The target is a cytoplasmic protein from the bacterial family Stappiaceae, and the sequence used may be just one domain of it.

Target sequence: MNPDAVVAAHKLSTRQRQRYQNDTQVGCFYCEAVFLAKEIEEWCNEIGEREVTAMCPRCGIDSVISIQEVAELGVSGEEFPKLLKAMSRRWFRQ

Its site spanned two helices, a short strand and several loops. The starting design, an 83-residue minibinder, met it with the face of a beta sheet and adjoining loops.

Starting binder sequence: GSERYYVRLPNGAIREIIVTPLENSYNVLVRIDGPDAVETAEEDVARLRAIGIEVEFDSDFGRVVVHAKSEEELRRVVDLLLQ

The two are predicted to dock like this:
Amino acid sequence: MNPDAVVAAHKLSTRQRQRYQNDTQVGCFYCEAVFLAKEIEEWCNEIGEREVTAMCPRCGIDSVISIQEVAELGVSGEEFPKLLKAMSRRWFRQ
Amino acid sequence: GSERYYVRLPNGAIREIIVTPLENSYNVLVRIDGPDAVETAEEDVARLRAIGIEVEFDSDFGRVVVHAKSEEELRRVVDLLLQ
Repeated sequence: MNPDAVVAAHKLSTRQRQRYQNDTQVGCFYCEAVFLAKEIEEWCNEIGEREVTAMCPRCGIDSVISIQEVAELGVSGEEFPKLLKAMSRRWFRQ
Repeated sequence: GSERYYVRLPNGAIREIIVTPLENSYNVLVRIDGPDAVETAEEDVARLRAIGIEVEFDSDFGRVVVHAKSEEELRRVVDLLLQ
């Protein structure tokens, strides 16, 4: 997995609410689940903005990214699960 | 759903404690909103580890995560964080 993409995708894991649509394909880099954005039931706060950062509906961690946005970083949909695993190792499982 | 607890810290920051029940366990997400958030998160990680709790920490965004494997472990974690 391209290490630049791992770091760049991490910056996309906040303030997603205005960028996501119901059919946006997303995944969690804590538990590695993949789902649709409409399944997100809870959002947490950022400085100056309430309820804007997605919480994973499977594990509750605010570590969600979208397939569509990481495609702009050169990560294909087939590589997306590998990206989630790489990000999990980078920030949680070291 | 999740349950949320809030602690106002002496420096004016808020510690948000978010507990998500899983099938046989719990995930605890801790977020600090306000001044010195990263330093506070690092101190919370150290306090949790000092009592034997495994802690995962995304220091770039201050995401502190504990996977509590029992209600007893969950109580130990939450009690510490409410202080």

Binding was never measured, and every structure and outcome described here came from computational prediction. All replacements were made in the binder, and the residues they are said to contact belong to the target.

## Candidate 1: Arg63→Ser

Arg63→Ser was logged with much worse predicted affinity than the starting design. From the binder's fifth strand, arginine had formed a salt bridge with the target's Asp62 and hydrogen bonds with Ser13 and the Asp62 backbone. With serine the binder took a different pose, in which this residue hydrogen-bonded to Arg90 and lay against Trp91. The long, charged side chain had probably helped fix the original orientation.

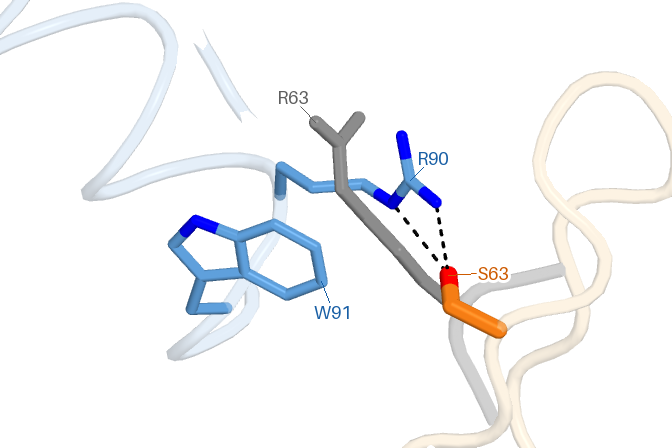
Arg63→Ser near the target's Arg90 and Trp91, with the old binder laid onto the new pose, the old side chain in gray, the new one in orange and target residues in blue. Dashes in these pictures mark polar contacts in a single prediction; the text goes by what most predictions agree on, which may be fewer bonds.

## Candidate 2: Ser2→His

With Ser2→His, binding was expected to be comparable to that of the best design so far. Serine, in the binder's N-terminal loop, had hydrogen-bonded to the target's Glu42 through both backbone and side chain. Histidine instead rested against Glu42 and Met55, which may have made up for the lost bonds. Serine was kept.

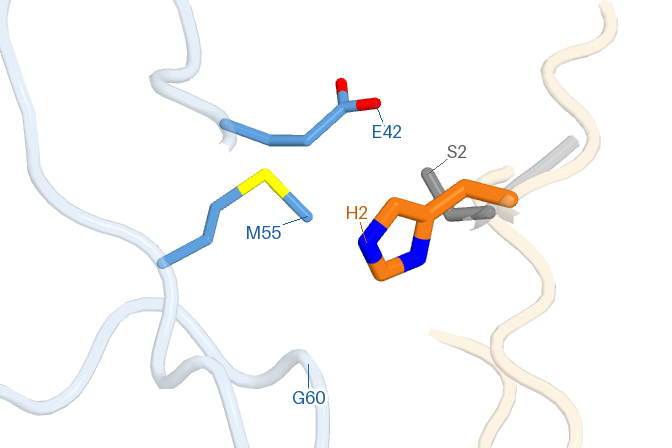
Ser2→His beside the target's Glu42, Met55 and Gly60.

## Candidate 3: Asn27→Ala and Glu56→Asp

When Asn27→Ala and Glu56→Asp were put into the binder, predicted affinity fell sharply. Asn27, on the third strand, had hydrogen-bonded to the backbone of the target's Cys59 and touched Ile61, whereas alanine only grazed them. On the fourth strand, Asp56 kept glutamate's hydrogen bond to Tyr30 and its packing with Tyr30 and Phe92. The contacts made position 27 the likelier cause, although neither replacement was tested alone.

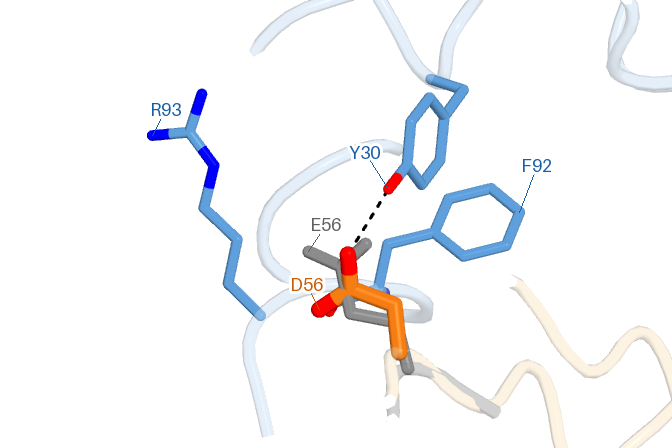
Glu56→Asp with the target's Tyr30, Phe92 and Arg93.

## Candidate 4: Asp60→Asn

Asp60→Asn came out far behind the best design so far in the prediction. In the loop between the binder's fourth and fifth strands, aspartate had lain against the target's His10 and hydrogen-bonded to Trp91. Asparagine retained only packing with Trp91. A neutral amide accepts hydrogen bonds less strongly than a carboxylate, which may have mattered in this arrangement of the loop.

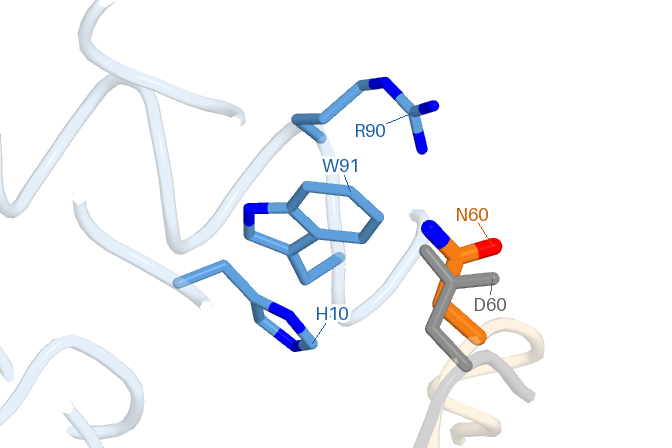
Asp60→Asn among the target's His10, Arg90 and Trp91.

## Candidate 5: Glu56→Ala and Val65→Ala

Relative to the best design so far, Glu56→Ala with Val65→Ala seemed to leave modelled complex formation unaffected. Position 56 gave up the target's Tyr30 but still touched Phe92. Position 65, on the fifth strand, kept Tyr30 and lost Ile61, as did the binder's Asn27. Small side chains apparently covered this aromatic patch well enough, but the pair was not carried forward.

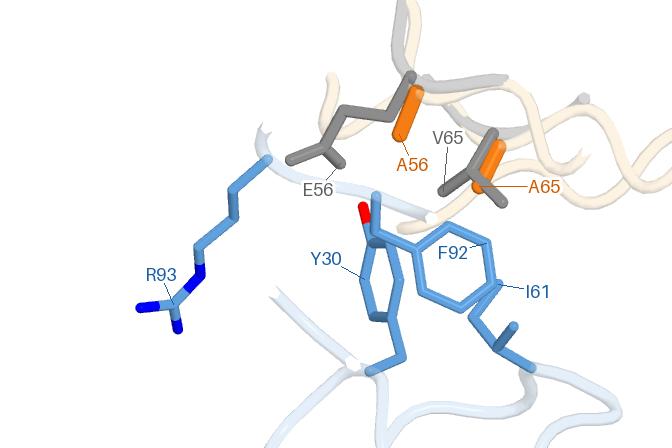
Glu56→Ala and Val65→Ala facing the target's Tyr30, Ile61, Phe92 and Arg93.

## Candidate 6: Leu29→Ile

For Leu29→Ile, predicted affinity worsened. Leucine, on the binder's third strand, had packed against the target's Ile61 and Asp62, while isoleucine reached only Ile61. The binder's Asp58 also lost touch with Phe92. Isoleucine is just as hydrophobic but branches closer to the backbone, so shape was the probable difficulty.

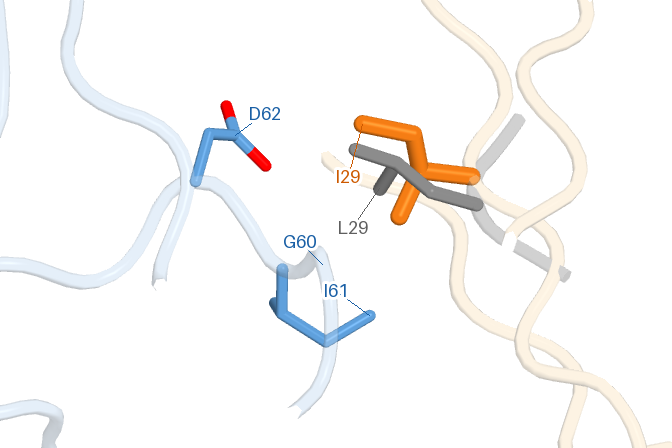
Leu29→Ile next to the target's Gly60, Ile61 and Asp62.

## Candidate 7: Arg63→Tyr

Once Arg63→Tyr was made, binding was predicted to be far poorer. No reliable pose emerged, so tyrosine's contacts could not be read. Like serine, it lacked the positive charge that had paired with the target's Asp62, which suggested that size and a polar tip could not stand in for arginine.

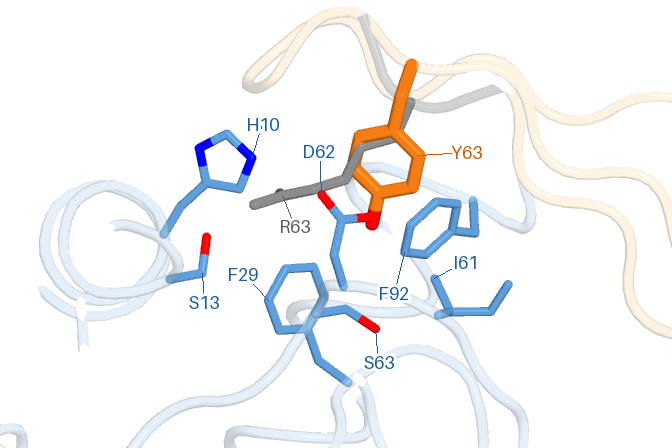
Arg63→Tyr laid onto the earlier design's pose, near the target's His10, Ser13, Ile61 and Asp62.

## Candidate 8: Asp58→Asn

When Asp58→Asn went into the binder, predicted affinity rose. Aspartate, on the fourth strand, had hydrogen-bonded to the target's His10 and packed against His10, Trp91 and Phe92. Asparagine stayed against Trp91 and hydrogen-bonded to the Arg90 backbone. A neutral amide is generally easier to bury beside aromatic rings, which may explain the gain.

Other contacts shifted too. The binder's Asp60 gained a salt bridge to Arg90, its Asp33 reached Ile47, and its Phe61 traded Thr14 for Trp91, while its Asn27 and Glu56 lost some packing. This candidate became the best design so far.

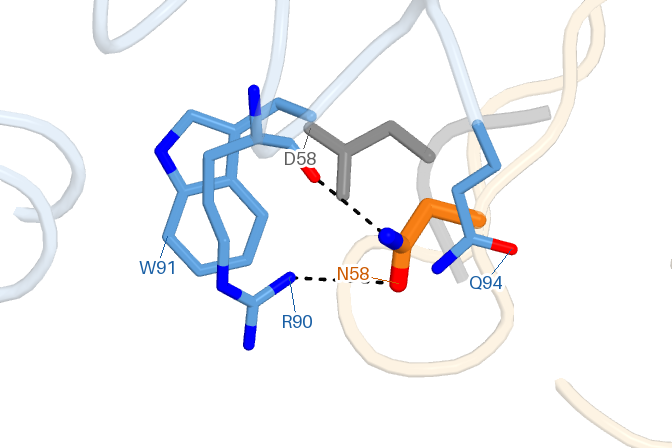
Asp58→Asn with the target's Arg90, Trp91 and Gln94, the old binder laid onto the new pose.

## Candidate 9: Arg31→Ile

In the model, Arg31→Ile finished far behind the best design so far. From the third strand, arginine had formed salt bridges with the target's Glu46 and Asp62, hydrogen-bonded to the Asn45 backbone and packed against Cys44. Isoleucine merely brushed Cys44 and Asp62, presumably leaving this acidic patch without a partner.

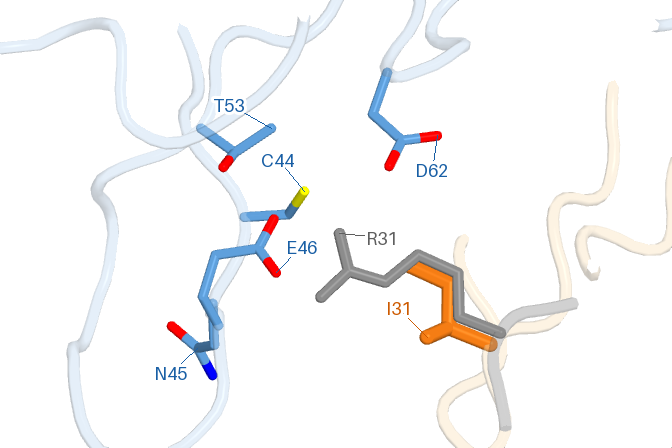
Arg31→Ile facing the target's Cys44, Asn45, Glu46 and Asp62.

## Candidate 10: Arg31→Gly

Compared with the best design so far, Arg31→Gly seemed to strongly disfavor the modelled complex. Glycine replaced arginine's network with no lasting contact, and the binder's Asn58 and Asp60 lost their bonds to the target's Arg90. New packing by the binder's Asn27, Glu56 and Phe61 did not compensate. The arginine may therefore have helped position distant parts of the interface.

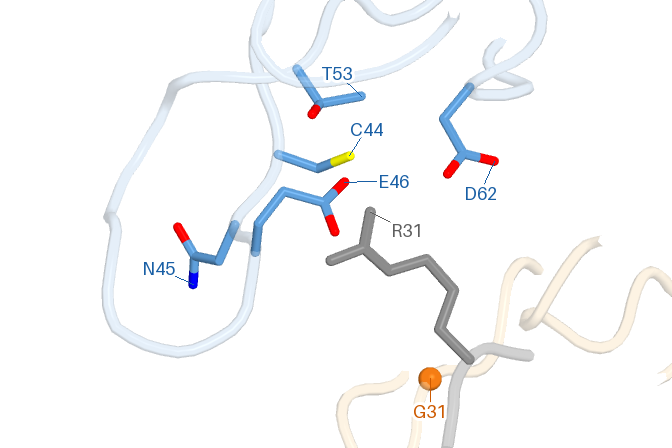
Arg31→Gly with the target's Cys44, Asn45, Glu46 and Asp62.

## Candidate 11: Arg31→Met

Arg31→Met was logged with much worse predicted affinity. Methionine preserved the packing against the target's Cys44 but none of the polar bonds, and the binder's Leu29 lost contact with Asp62. Since even a long, flexible side chain fell short, the charged, hydrogen-bonding tip was probably what all three replacements at this position had lacked.

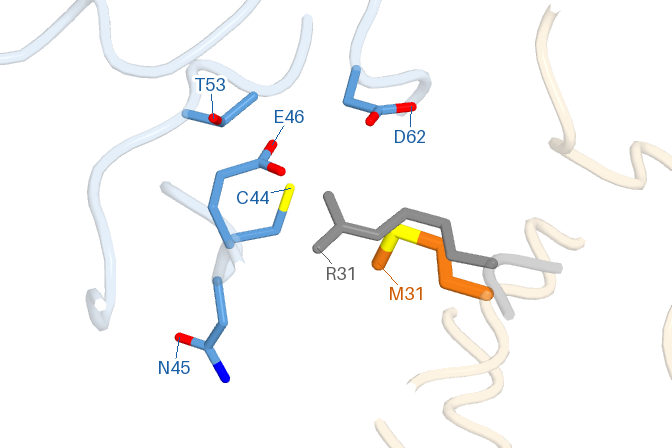
Arg31→Met beside the target's Cys44, Asn45, Glu46 and Asp62.

## Candidate 12: Arg4→Gly and Phe61→Met

With Arg4→Gly and Phe61→Met, binding was expected to be poorer. On the first strand, Arg4 had made a salt bridge with the target's Glu42 and a hydrogen bond to the Trp43 backbone, and glycine kept neither. In the binder's loop, Met61 retained phenylalanine's packing with His10, Trp91 and Phe92 and added Phe29. Losing the arginine was the more plausible cause, but the two effects were not separated.

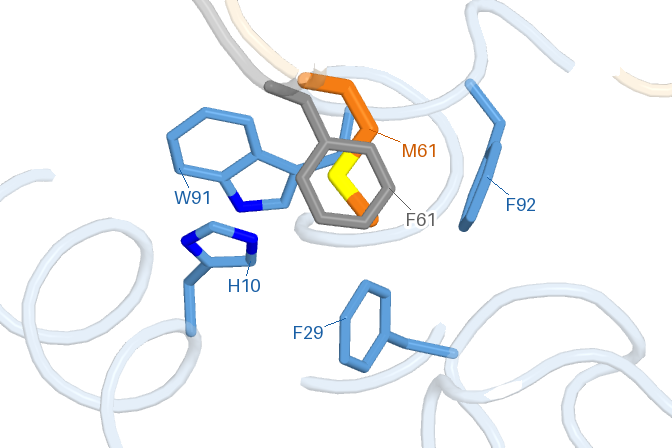
Phe61→Met among the target's His10, Phe29, Trp91 and Phe92.

## Candidate 13: Asp60→Asn alongside Asn58

When Asp60→Asn was put into the binder now carrying Asn58, predicted affinity fell. Aspartate had been forming a salt bridge with the target's Arg90, whereas asparagine packed against and hydrogen-bonded to His10. The binder's Asn58 also lost its bond to Arg90, and its Phe61 lost Phe92. The replacement seemed to unsettle the loop's existing contacts, as it had in candidate 4.

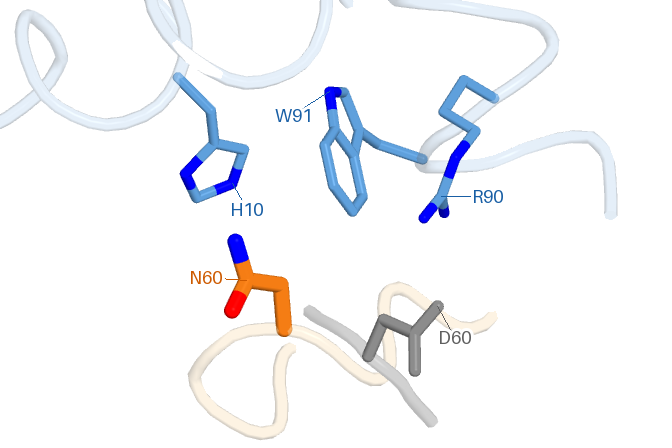
Asp60→Asn near the target's His10, Arg90 and Trp91.

## Candidate 14: Ser2→Ala and Val65→Phe

Tested together, Ser2→Ala and Val65→Phe were predicted to fall far behind the best design so far. Serine had hydrogen-bonded to the target's Glu42, and valine had fitted against Tyr30, Ile61 and Phe92. The candidate could not be placed on the target with confidence, so no new contacts could explain the result. Because position 2 had tolerated histidine, crowding by the ring at position 65 was a reasonable but unproven guess.

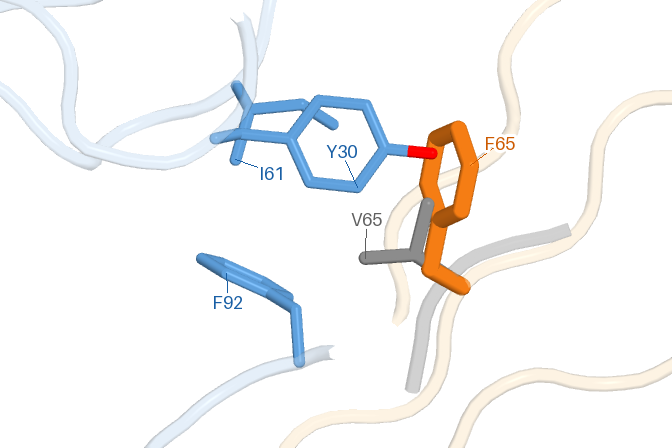
Val65→Phe with the target's Tyr30, Ile61 and Phe92.

## Candidate 15: Glu56→Asp and Phe61→Arg

Relative to the best design so far, Glu56→Asp with Phe61→Arg seemed to favor complex formation in the model. Asp56 kept its hydrogen bond and packing with the target's Tyr30 and added a salt bridge to Arg93. Arg61 left Trp91 and Phe92, stayed against His10, and hydrogen-bonded to Ser13 and the His10 backbone, which phenylalanine's ring could not do.

The binder's Asn58 and Asp60 exchanged their bonds to Arg90 for contacts with His10, and Asn58 also reached Phe92. Either replacement, or both, could have supplied the gain. This candidate became the best design so far.

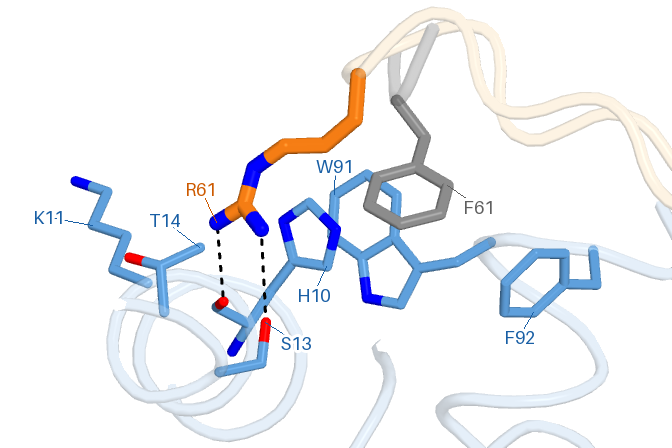
Phe61→Arg near the target's His10, Ser13, Trp91 and Phe92.

## Candidate 16: Asp60→Phe

For Asp60→Phe, predicted affinity was maintained. Aspartate, by now without a salt bridge, had simply rested against the target's His10 and Trp91. Phenylalanine touched both and added Lys11. The binder's Arg61 reached Thr14 but lost its hydrogen bonds, and its Val65 lost Phe92. Gains and losses may have cancelled, and aspartate was kept.

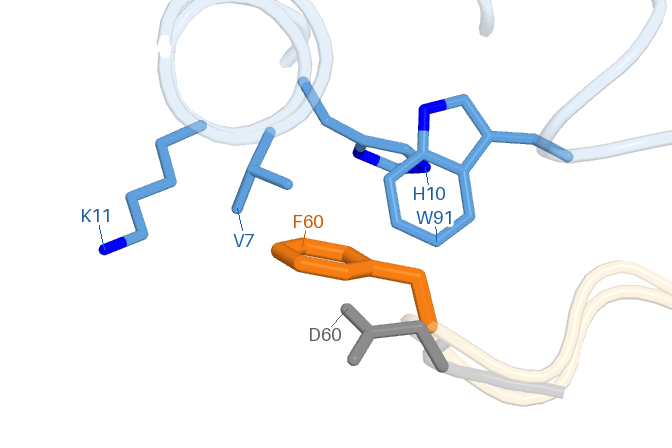
Asp60→Phe beside the target's Val7, His10, Lys11 and Trp91.

## The final design

The best design overall was candidate 15, which carried Glu56→Asp, Asp58→Asn and Phe61→Arg. Its interface was modelled with confidence, and its predicted binding was far better than that of the start.

Final binder sequence: GSERYYVRLPNGAIREIIVTPLENSYNVLVRIDGPDAVETAEEDVARLRAIGIEVDFNSDRGRVVVHAKSEEELRRVVDLLLQ

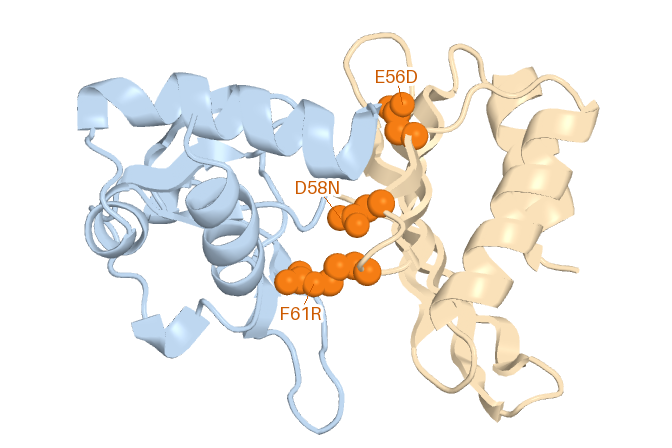
The whole final complex, with the target in pale blue, the binder in pale orange and the side chains that differ from the start as orange spheres.

## What the target wanted from a binder

The predictions most clearly favored arginine at binder positions 31 and 63, facing the target's Asp62 and, for position 31, Glu46. Every uncharged substitute tried there was heavily penalized. Between them, leucine was preferred to isoleucine at position 29. Keeping the binder's Arg4 against Glu42 and its Asn27 against the Cys59 backbone also looked favorable, though that evidence came from paired replacements.

Around the target's His10, Trp91 and Phe92, the predictions favored neutral asparagine over aspartate at binder position 58. They also favored Asp56 and Arg61 as a pair, reaching the target's Arg93 and Ser13 respectively. Binder position 2 accepted histidine, and positions 56 and 65 accepted alanine together. Position 60 tolerated phenylalanine in the final design, while asparagine there was disfavored both times it was tried. Above all, the predictions argued against removing the arginines at the acidic patch and, less certainly, against a bulky ring at binder position 65.